Editing an antibody Fv against liver-type fatty acid-binding protein

The target was liver-type fatty acid-binding protein: MAFNGKYELQSQENLEAFMKAIGFPDDLIQKGKDVKSVTEFVQNGNHFVVTTTSGPRVQRNEFTVGEEAELETMTGEKIKTTVNLVDGKLVANLKGVTSVTEVSGDLLIDVLTLNDIVFKRTSKRI

The starting Fv, with heavy (HC) and light (LC) chains each numbered sequentially: VH: EVQLVQSGAEVKKPGASVKVSCKASGYSFYMSLIHWVRQAPGQGLEWIGGIEPELDYTIYRRKFQGRVTMTADTSTSTVYMELSSLRSEDTAVYYCARQHFGALEYWGQGTLVTVSS VL: DVQVTQSPSSLSASVGDRVTITCRSSQSYNKDDGYNFLSWYLHKPGKAPQLLIYEVSKRASGVPDRFSGSGSGTDFTLTISSLQPEDFATYYCMQNYDGPLTFGQGTKVEIK

The predicted pose of the binder on its target:
Amino acid sequence: MAFNGKYELQSQENLEAFMKAIGFPDDLIQKGKDVKSVTEFVQNGNHFVVTTTSGPRVQRNEFTVGEEAELETMTGEKIKTTVNLVDGKLVANLKGVTSVTEVSGDLLIDVLTLNDIVFKRTSKRI
Amino acid sequence: EVQLVQSGAEVKKPGASVKVSCKASGYSFYMSLIHWVRQAPGQGLEWIGGIEPELDYTIYRRKFQGRVTMTADTSTSTVYMELSSLRSEDTAVYYCARQHFGALEYWGQGTLVTVSS
Amino acid sequence: DVQVTQSPSSLSASVGDRVTITCRSSQSYNKDDGYNFLSWYLHKPGKAPQLLIYEVSKRASGVPDRFSGSGSGTDFTLTISSLQPEDFATYYCMQNYDGPLTFGQGTKVEIK
């Protein structure tokens, strides 16, 4: 189960550009930059439960690869989409945002693409 | 389904305060900027302010600064707007709405607040 | 503060007509600040406002394709290509420039 484990956020590339693109005011963006985040994957075959804790916030997504599921987006909206496994990477379209998630060694790498903005989160297995 | 459900209609005397609730369901309070907008009889839509509950962030229209307080209870997914020192001009339907991509995509059903002597 | 003015304040139209409403802001959002969060809403008495268009020209989920938005700089337009009976309502534009929200005064579309 390649994704299983807990991962602590180490870096975020283009966070401000991404938050600005989704319409957040600058002073709110600054408040959000220092939030600590831990993501836990529980994988059983093609079934995933992914829980992200960021300060007081908890986001939980449950899906089976290839099957439509209701997922909560980065902005908290619940949408119906299908997560696919492509070359070992989890790929989903989240209402204009393409999400690609992979594990490389001890690193969880999550890349969110909105238009020409590539927001990259790198977390380390703990 | 994302839903915003507001508390019921209120009748108040001038000088009193009113506290309107807005309970969210169908999503978590993750990066969730909630706004309050009102419409007085015969008038257009007027923004009052907004709150992001998890980051302890509030922003108020200058006109309401000092009279409005927005709070949240994240355990019940509920935001509140309290407007004090009520005047007859504050008679309006008050809406909560959730921001998504800079716009107000999800709206509560509205709460009529009537201020009369 | 950003000011937003709609034109016209009201109009009369028949089912099937093409309707155009304009929205003019006191500041340009285009390109200088990256994004433009101008949006359009439909509002009927006794109901909550309904989002039609966000980010100038993007149609909200479930909104019919007869609604379209366009514009840049300070001038923005909502177009209803063929007015339907359910489209008689008041329309608002709203500008979101770094947090504060500003609504236009509204445009009432009435049956002729």

All structures and effects on binding were predicted by computation, and none was tested experimentally.

1. The first variant made HC M31E and LC D33N in the starting design, the initial parent. HC M31 had packed against target M19, F24 and M74, while LC D33 grazed target K20. Predicted affinity fell, and the parent was kept. HC E31 only brushed target T75 and G76, and LC N33 made no steady contact. A charge probably suited the hydrophobic patch poorly, although the edits were not separated.

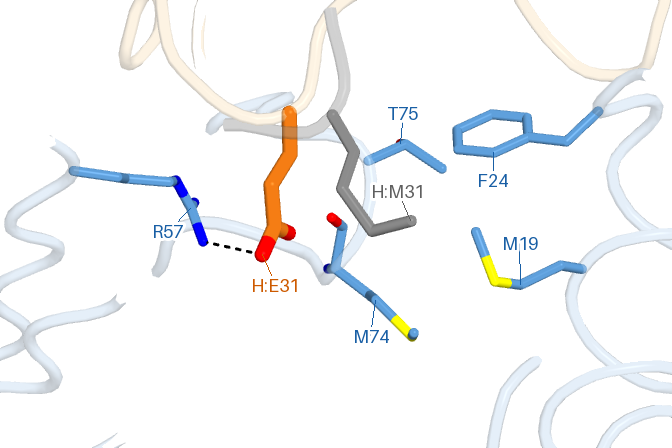
HC M31E near target M19, F24 and M74, with the old side chain gray, the new one orange and target residues blue. Each close-up shows one of several predicted models, with close polar atoms joined by dashes; some don't hold up in repeat predictions, and the text doesn't count them.

2. HC S28R replaced a serine hydrogen-bonded to target E72, and LC Y35Q removed a ring lying against target K20 and A21. The variant was inferior by the score. The arginine bonded instead to the backbone of target V58, and the glutamine to that of A21. These bonds apparently did not repay the lost contacts, which included HC Y30 with target M74.

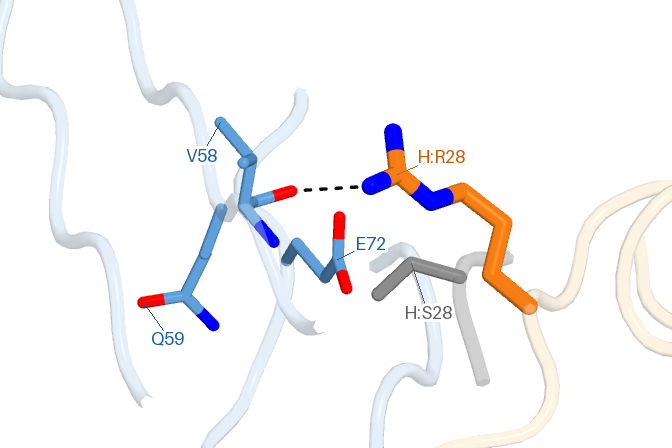
HC S28R with target V58, Q59 and E72.

3. HC Q99N shortened a side chain that had hydrogen-bonded to the backbone of target G23. Predicted affinity rose, and this variant became the parent. The asparagine bonded to the backbone of target I22, while HC S28 gained a backbone bond with target G76. The shorter amide likely fitted better against the end of the target helix.

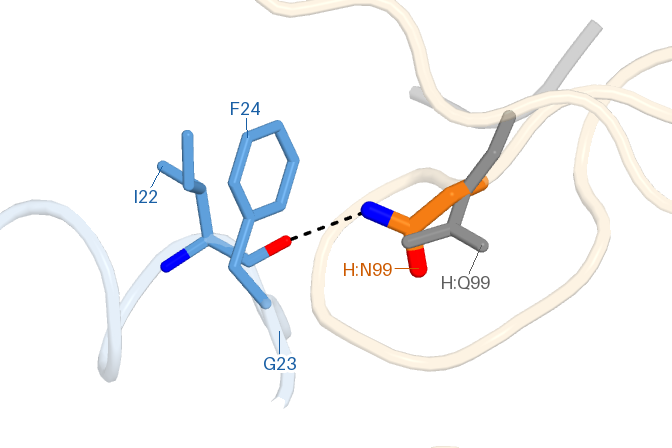
HC Q99N with target I22, G23 and F24.

4. HC Y27E and HC Y57F came next. HC Y27 had rested on target G76 and E77; HC Y57 had touched target P25, D27, L28 and K31, hydrogen-bonding to D27. Far superior by the score, the pair was carried forward. HC E27 lay against target K78, HC F57 retained P25, D27 and L28, and HC E52 gained a salt bridge with target R57. Placing acids near basic residues may have helped, and the hydroxyl at HC 57 seemed dispensable, but neither edit could be credited alone.

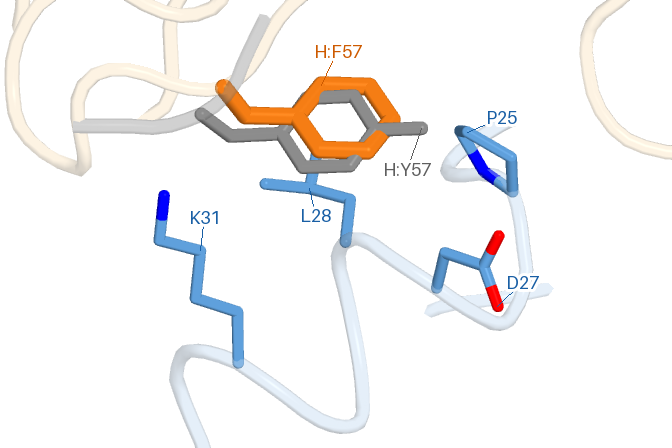
HC Y57F with target P25, D27, L28 and K31.

5. HC N99D put an acid in place of the amide that bonded to target I22 and touched G23. Predicted affinity fell sharply. The aspartate held no steady contact, and the salt bridge from HC E52 to target R57 disappeared. A backbone carbonyl probably needed a hydrogen-bond donor, which a carboxylate could not supply.

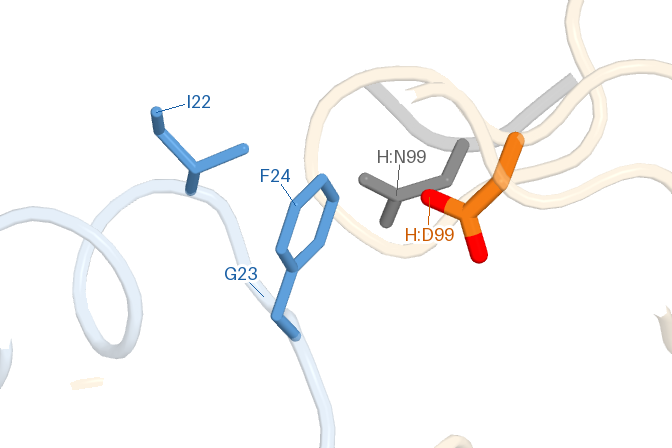
HC N99D beside target I22, G23 and F24.

6. HC Y30F was paired with LC D98N. The tyrosine had spanned target R57, V58, Q59, E72, M74 and G76; the aspartate had touched target P25 and bonded to the D26 backbone. The result was far inferior by the score. HC F30 retained only R57 and M74, whereas LC N98 kept the backbone bond and added another to D26. The missing hydroxyl may have seated the ring among its polar neighbors, though this pair alone could not establish that.

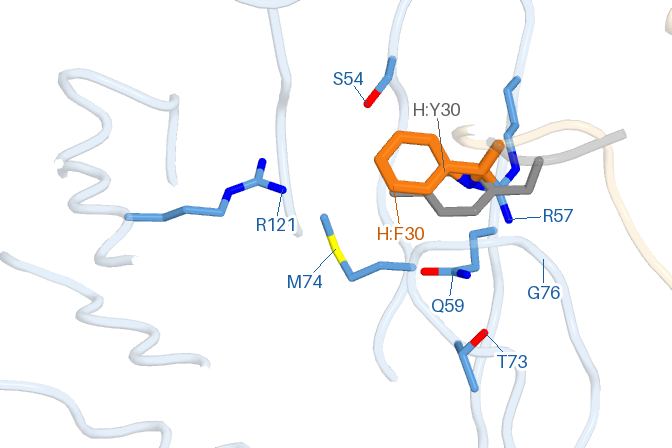
HC Y30F with target R57, Q59, M74 and G76.

7. HC N99S exchanged the asparagine contacting target I22 and G23 for serine. A large fall in predicted affinity followed. The serine found no lasting partner, and HC E52 again lost its bridge to target R57. Although able to donate a hydrogen bond, serine was presumably too short to reach the backbone as glutamine and asparagine had.

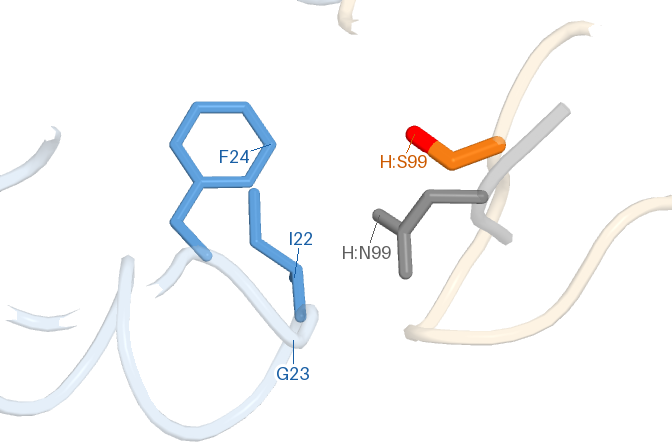
HC N99S near target I22, G23 and F24.

8. HC L33V trimmed a leucine resting on target F24, while HC R98E reversed the charge of an arginine bonded to the backbone of target T75. By the score, the variant was far inferior. The complex could not be modeled reliably, leaving its contacts unknown. Lost hydrophobic reach and repulsion from target E77 were both plausible causes.

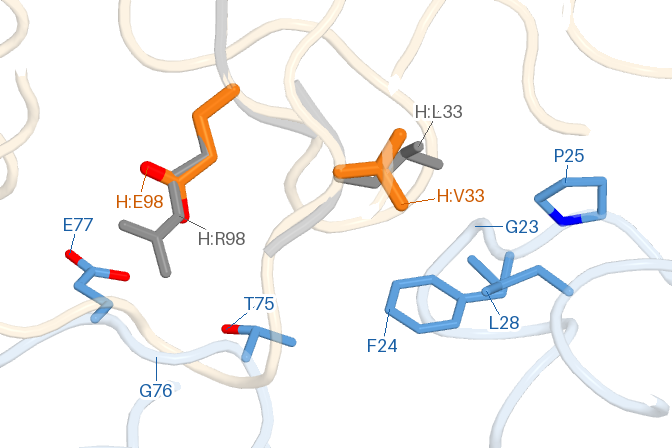
HC L33V and HC R98E laid onto the parent's pose, with target F24, L28, T75 and E77.

9. HC E54H and LC Y35N altered a glutamate salt-bridged to target R57 and a tyrosine covering target K20, A21 and I117. Predicted affinity fell steeply. The histidine still touched R57 but formed no salt bridge, and the asparagine scarcely reached K20 and A21. Either the lost charge pair or the lost aromatic surface could have been responsible.

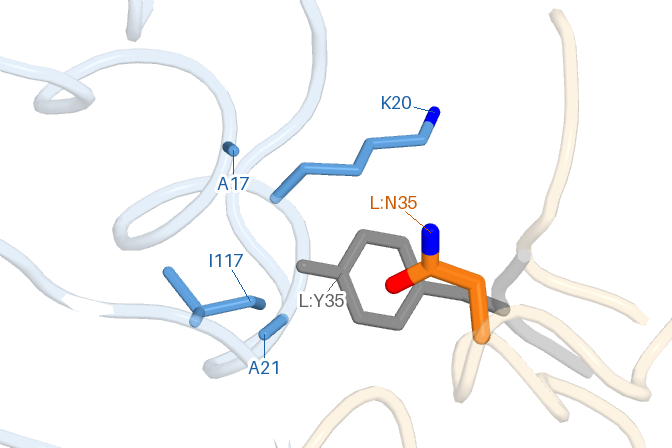
LC Y35N with target A17, K20, A21 and I117.

10. LC D98N was now made alone, at the aspartate touching target P25 and bonded to the D26 backbone. Predicted affinity was essentially unchanged, and the parent stayed. The asparagine preserved the backbone bond, suggesting that the charge mattered little. This pointed to HC Y30F as the main cause of the fall in variant 6.

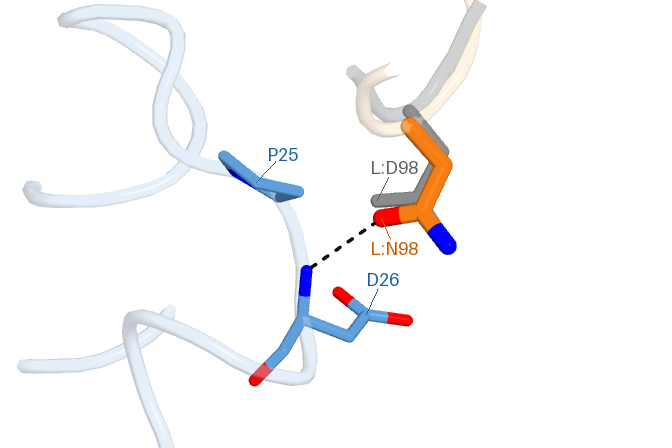
LC D98N with target P25 and D26.

11. HC G26A added a methyl group to a glycine whose backbone bonded to target K78. The variant proved far inferior by the score. Alanine only skimmed K78, HC S28 lost its bond to target E72, and HC Y30 left target V58 and Q59. Glycine probably permitted a loop shape that supported all these contacts.

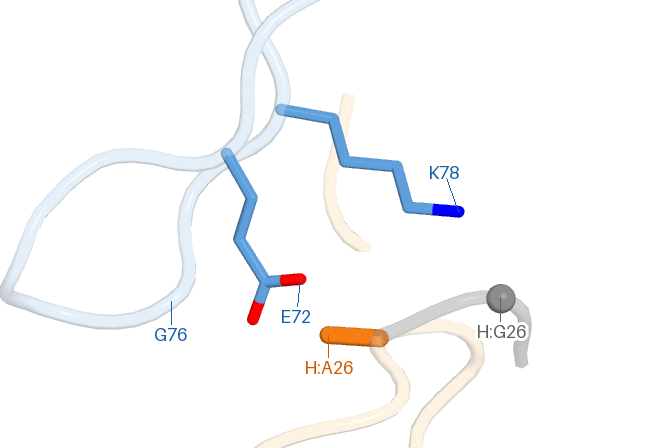
HC G26A with target E72, G76 and K78, the parent laid onto the variant's pose.

12. HC F101G accompanied LC D98I. The phenylalanine had packed against target I22 and L114 and shared a backbone bond with I22; the aspartate had contacted target P25 and D26. Predicted affinity fell greatly, and no dependable binding arrangement emerged. Removing the ring likely emptied a hydrophobic site, but isoleucine's inability to form a side-chain hydrogen bond may also have contributed.

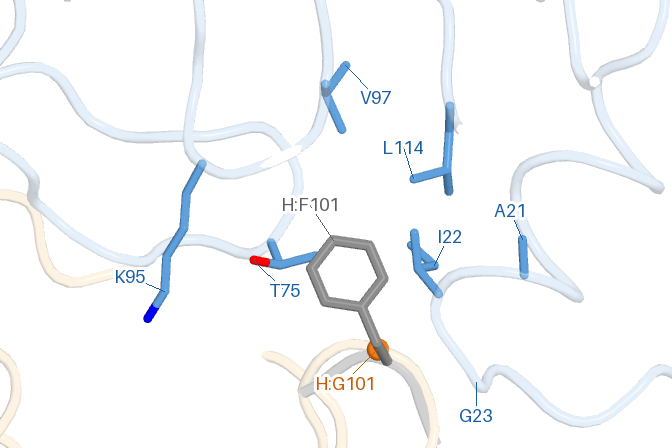
HC F101G laid onto the parent's pose, with target I22, K95 and L114.

13. LC Y35V and LC G99M changed the tyrosine on target K20, A21 and I117 and a glycine just within reach of target P25. This combination was far inferior by the score. Methionine settled against P25, but valine kept only A21, and HC Y30 and HC M31 lost contacts too. Valine seemed too small to cover the helix surface, although the added methionine might also have shifted the binder.

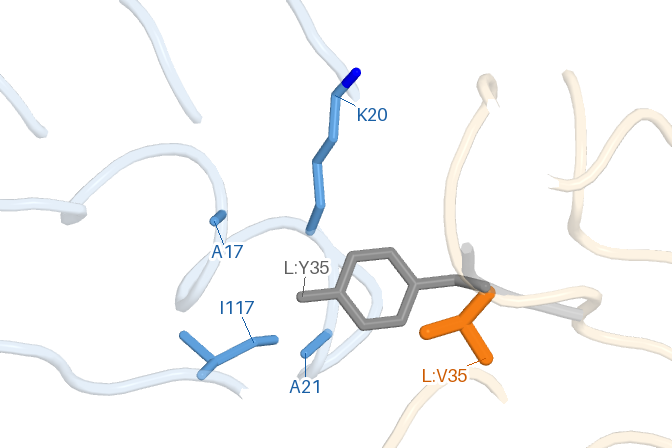
LC Y35V beside target A17, K20, A21 and I117.

14. HC R98G removed the side chain bonded to the backbone of target T75. Predicted affinity fell far below the parent's. As in variant 8, the binder could not be placed with confidence. The arginine therefore appeared important in itself, perhaps by anchoring the target backbone or supporting its own loop.

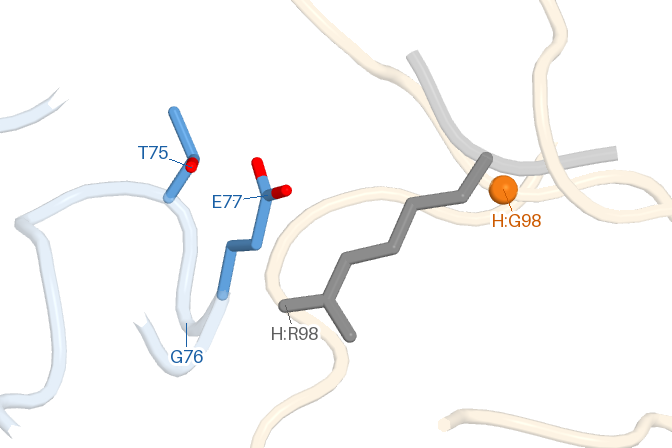
HC R98G with target T75, G76 and E77.

15. HC L55Q was combined with LC Y35F. The leucine had nestled among target L28, K31, P56 and R57, its backbone bonded to K31; the tyrosine had covered target K20, A21 and I117. The pair was far inferior by the score. Phenylalanine preserved all three contacts, whereas glutamine merely brushed P56. Lost leucine packing was thus the likelier cause, though a role for the tyrosine hydroxyl was not excluded.

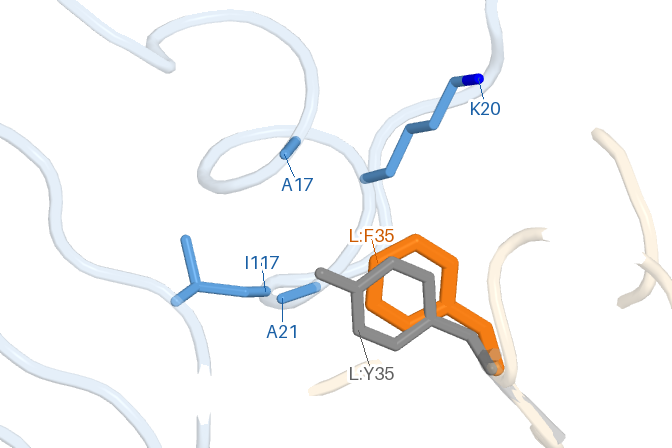
LC Y35F near target A17, K20, A21 and I117.

16. HC E54Q neutralized the glutamate bridged to target R57, and HC H100F replaced a histidine loosely touching target I22, T75, E77 and K95. Predicted affinity rose, and both edits were kept. Glutamine still lay against R57, phenylalanine packed against K95, and HC G26 and HC S28 gained backbone-to-backbone bonds with target K78 and G76, respectively. The ring may have suited the lysine's hydrocarbon stem while HC E52 still balanced target R57, but the edits' separate effects were unknown.

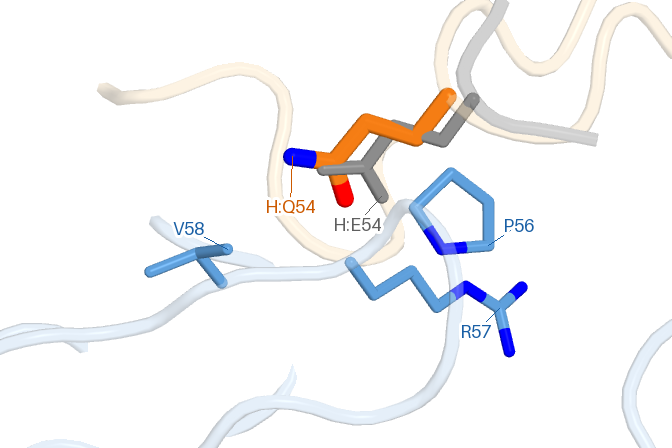
HC E54Q with target P56, R57 and V58.

Variant 16 was the best design, far superior by the score to the start, and carried HC Y27E, E54Q, Y57F, Q99N and H100F: VH: EVQLVQSGAEVKKPGASVKVSCKASGESFYMSLIHWVRQAPGQGLEWIGGIEPQLDFTIYRRKFQGRVTMTADTSTSTVYMELSSLRSEDTAVYYCARNFFGALEYWGQGTLVTVSS VL: DVQVTQSPSSLSASVGDRVTITCRSSQSYNKDDGYNFLSWYLHKPGKAPQLLIYEVSKRASGVPDRFSGSGSGTDFTLTISSLQPEDFATYYCMQNYDGPLTFGQGTKVEIK

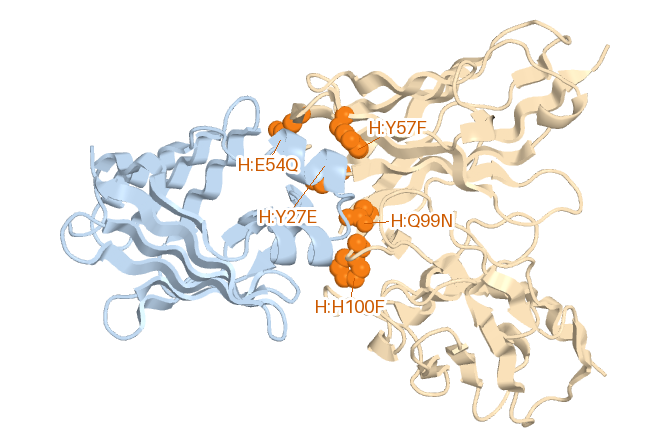
The final complex, with the target pale blue, the binder pale orange and side chains differing from the start as orange spheres.

The predictions favored a binder that hydrogen-bonded to this target's exposed backbone. Single edits gave the clearest evidence: a short amide at HC 99 for target I22, arginine at HC 98 for target T75, and glycine at HC 26 beside target K78. Tyrosine at HC 30 also appeared to need its hydroxyl.

Paired edits suggested, less firmly, aliphatic side chains at HC 31, 33 and 55 for the surface around target M19, F24, L28 and P56, and aromatic rings at HC 57, 100 and 101 and LC 35. The favored design also placed HC E27 and HC E52 as acidic partners for a target bearing K78 and R57, while amides were tolerated at HC 54 and LC 98. The predictions argued against shrinking the rings at HC 101 and LC 35, making HC 31 or 55 polar, and above all disturbing the backbone anchors.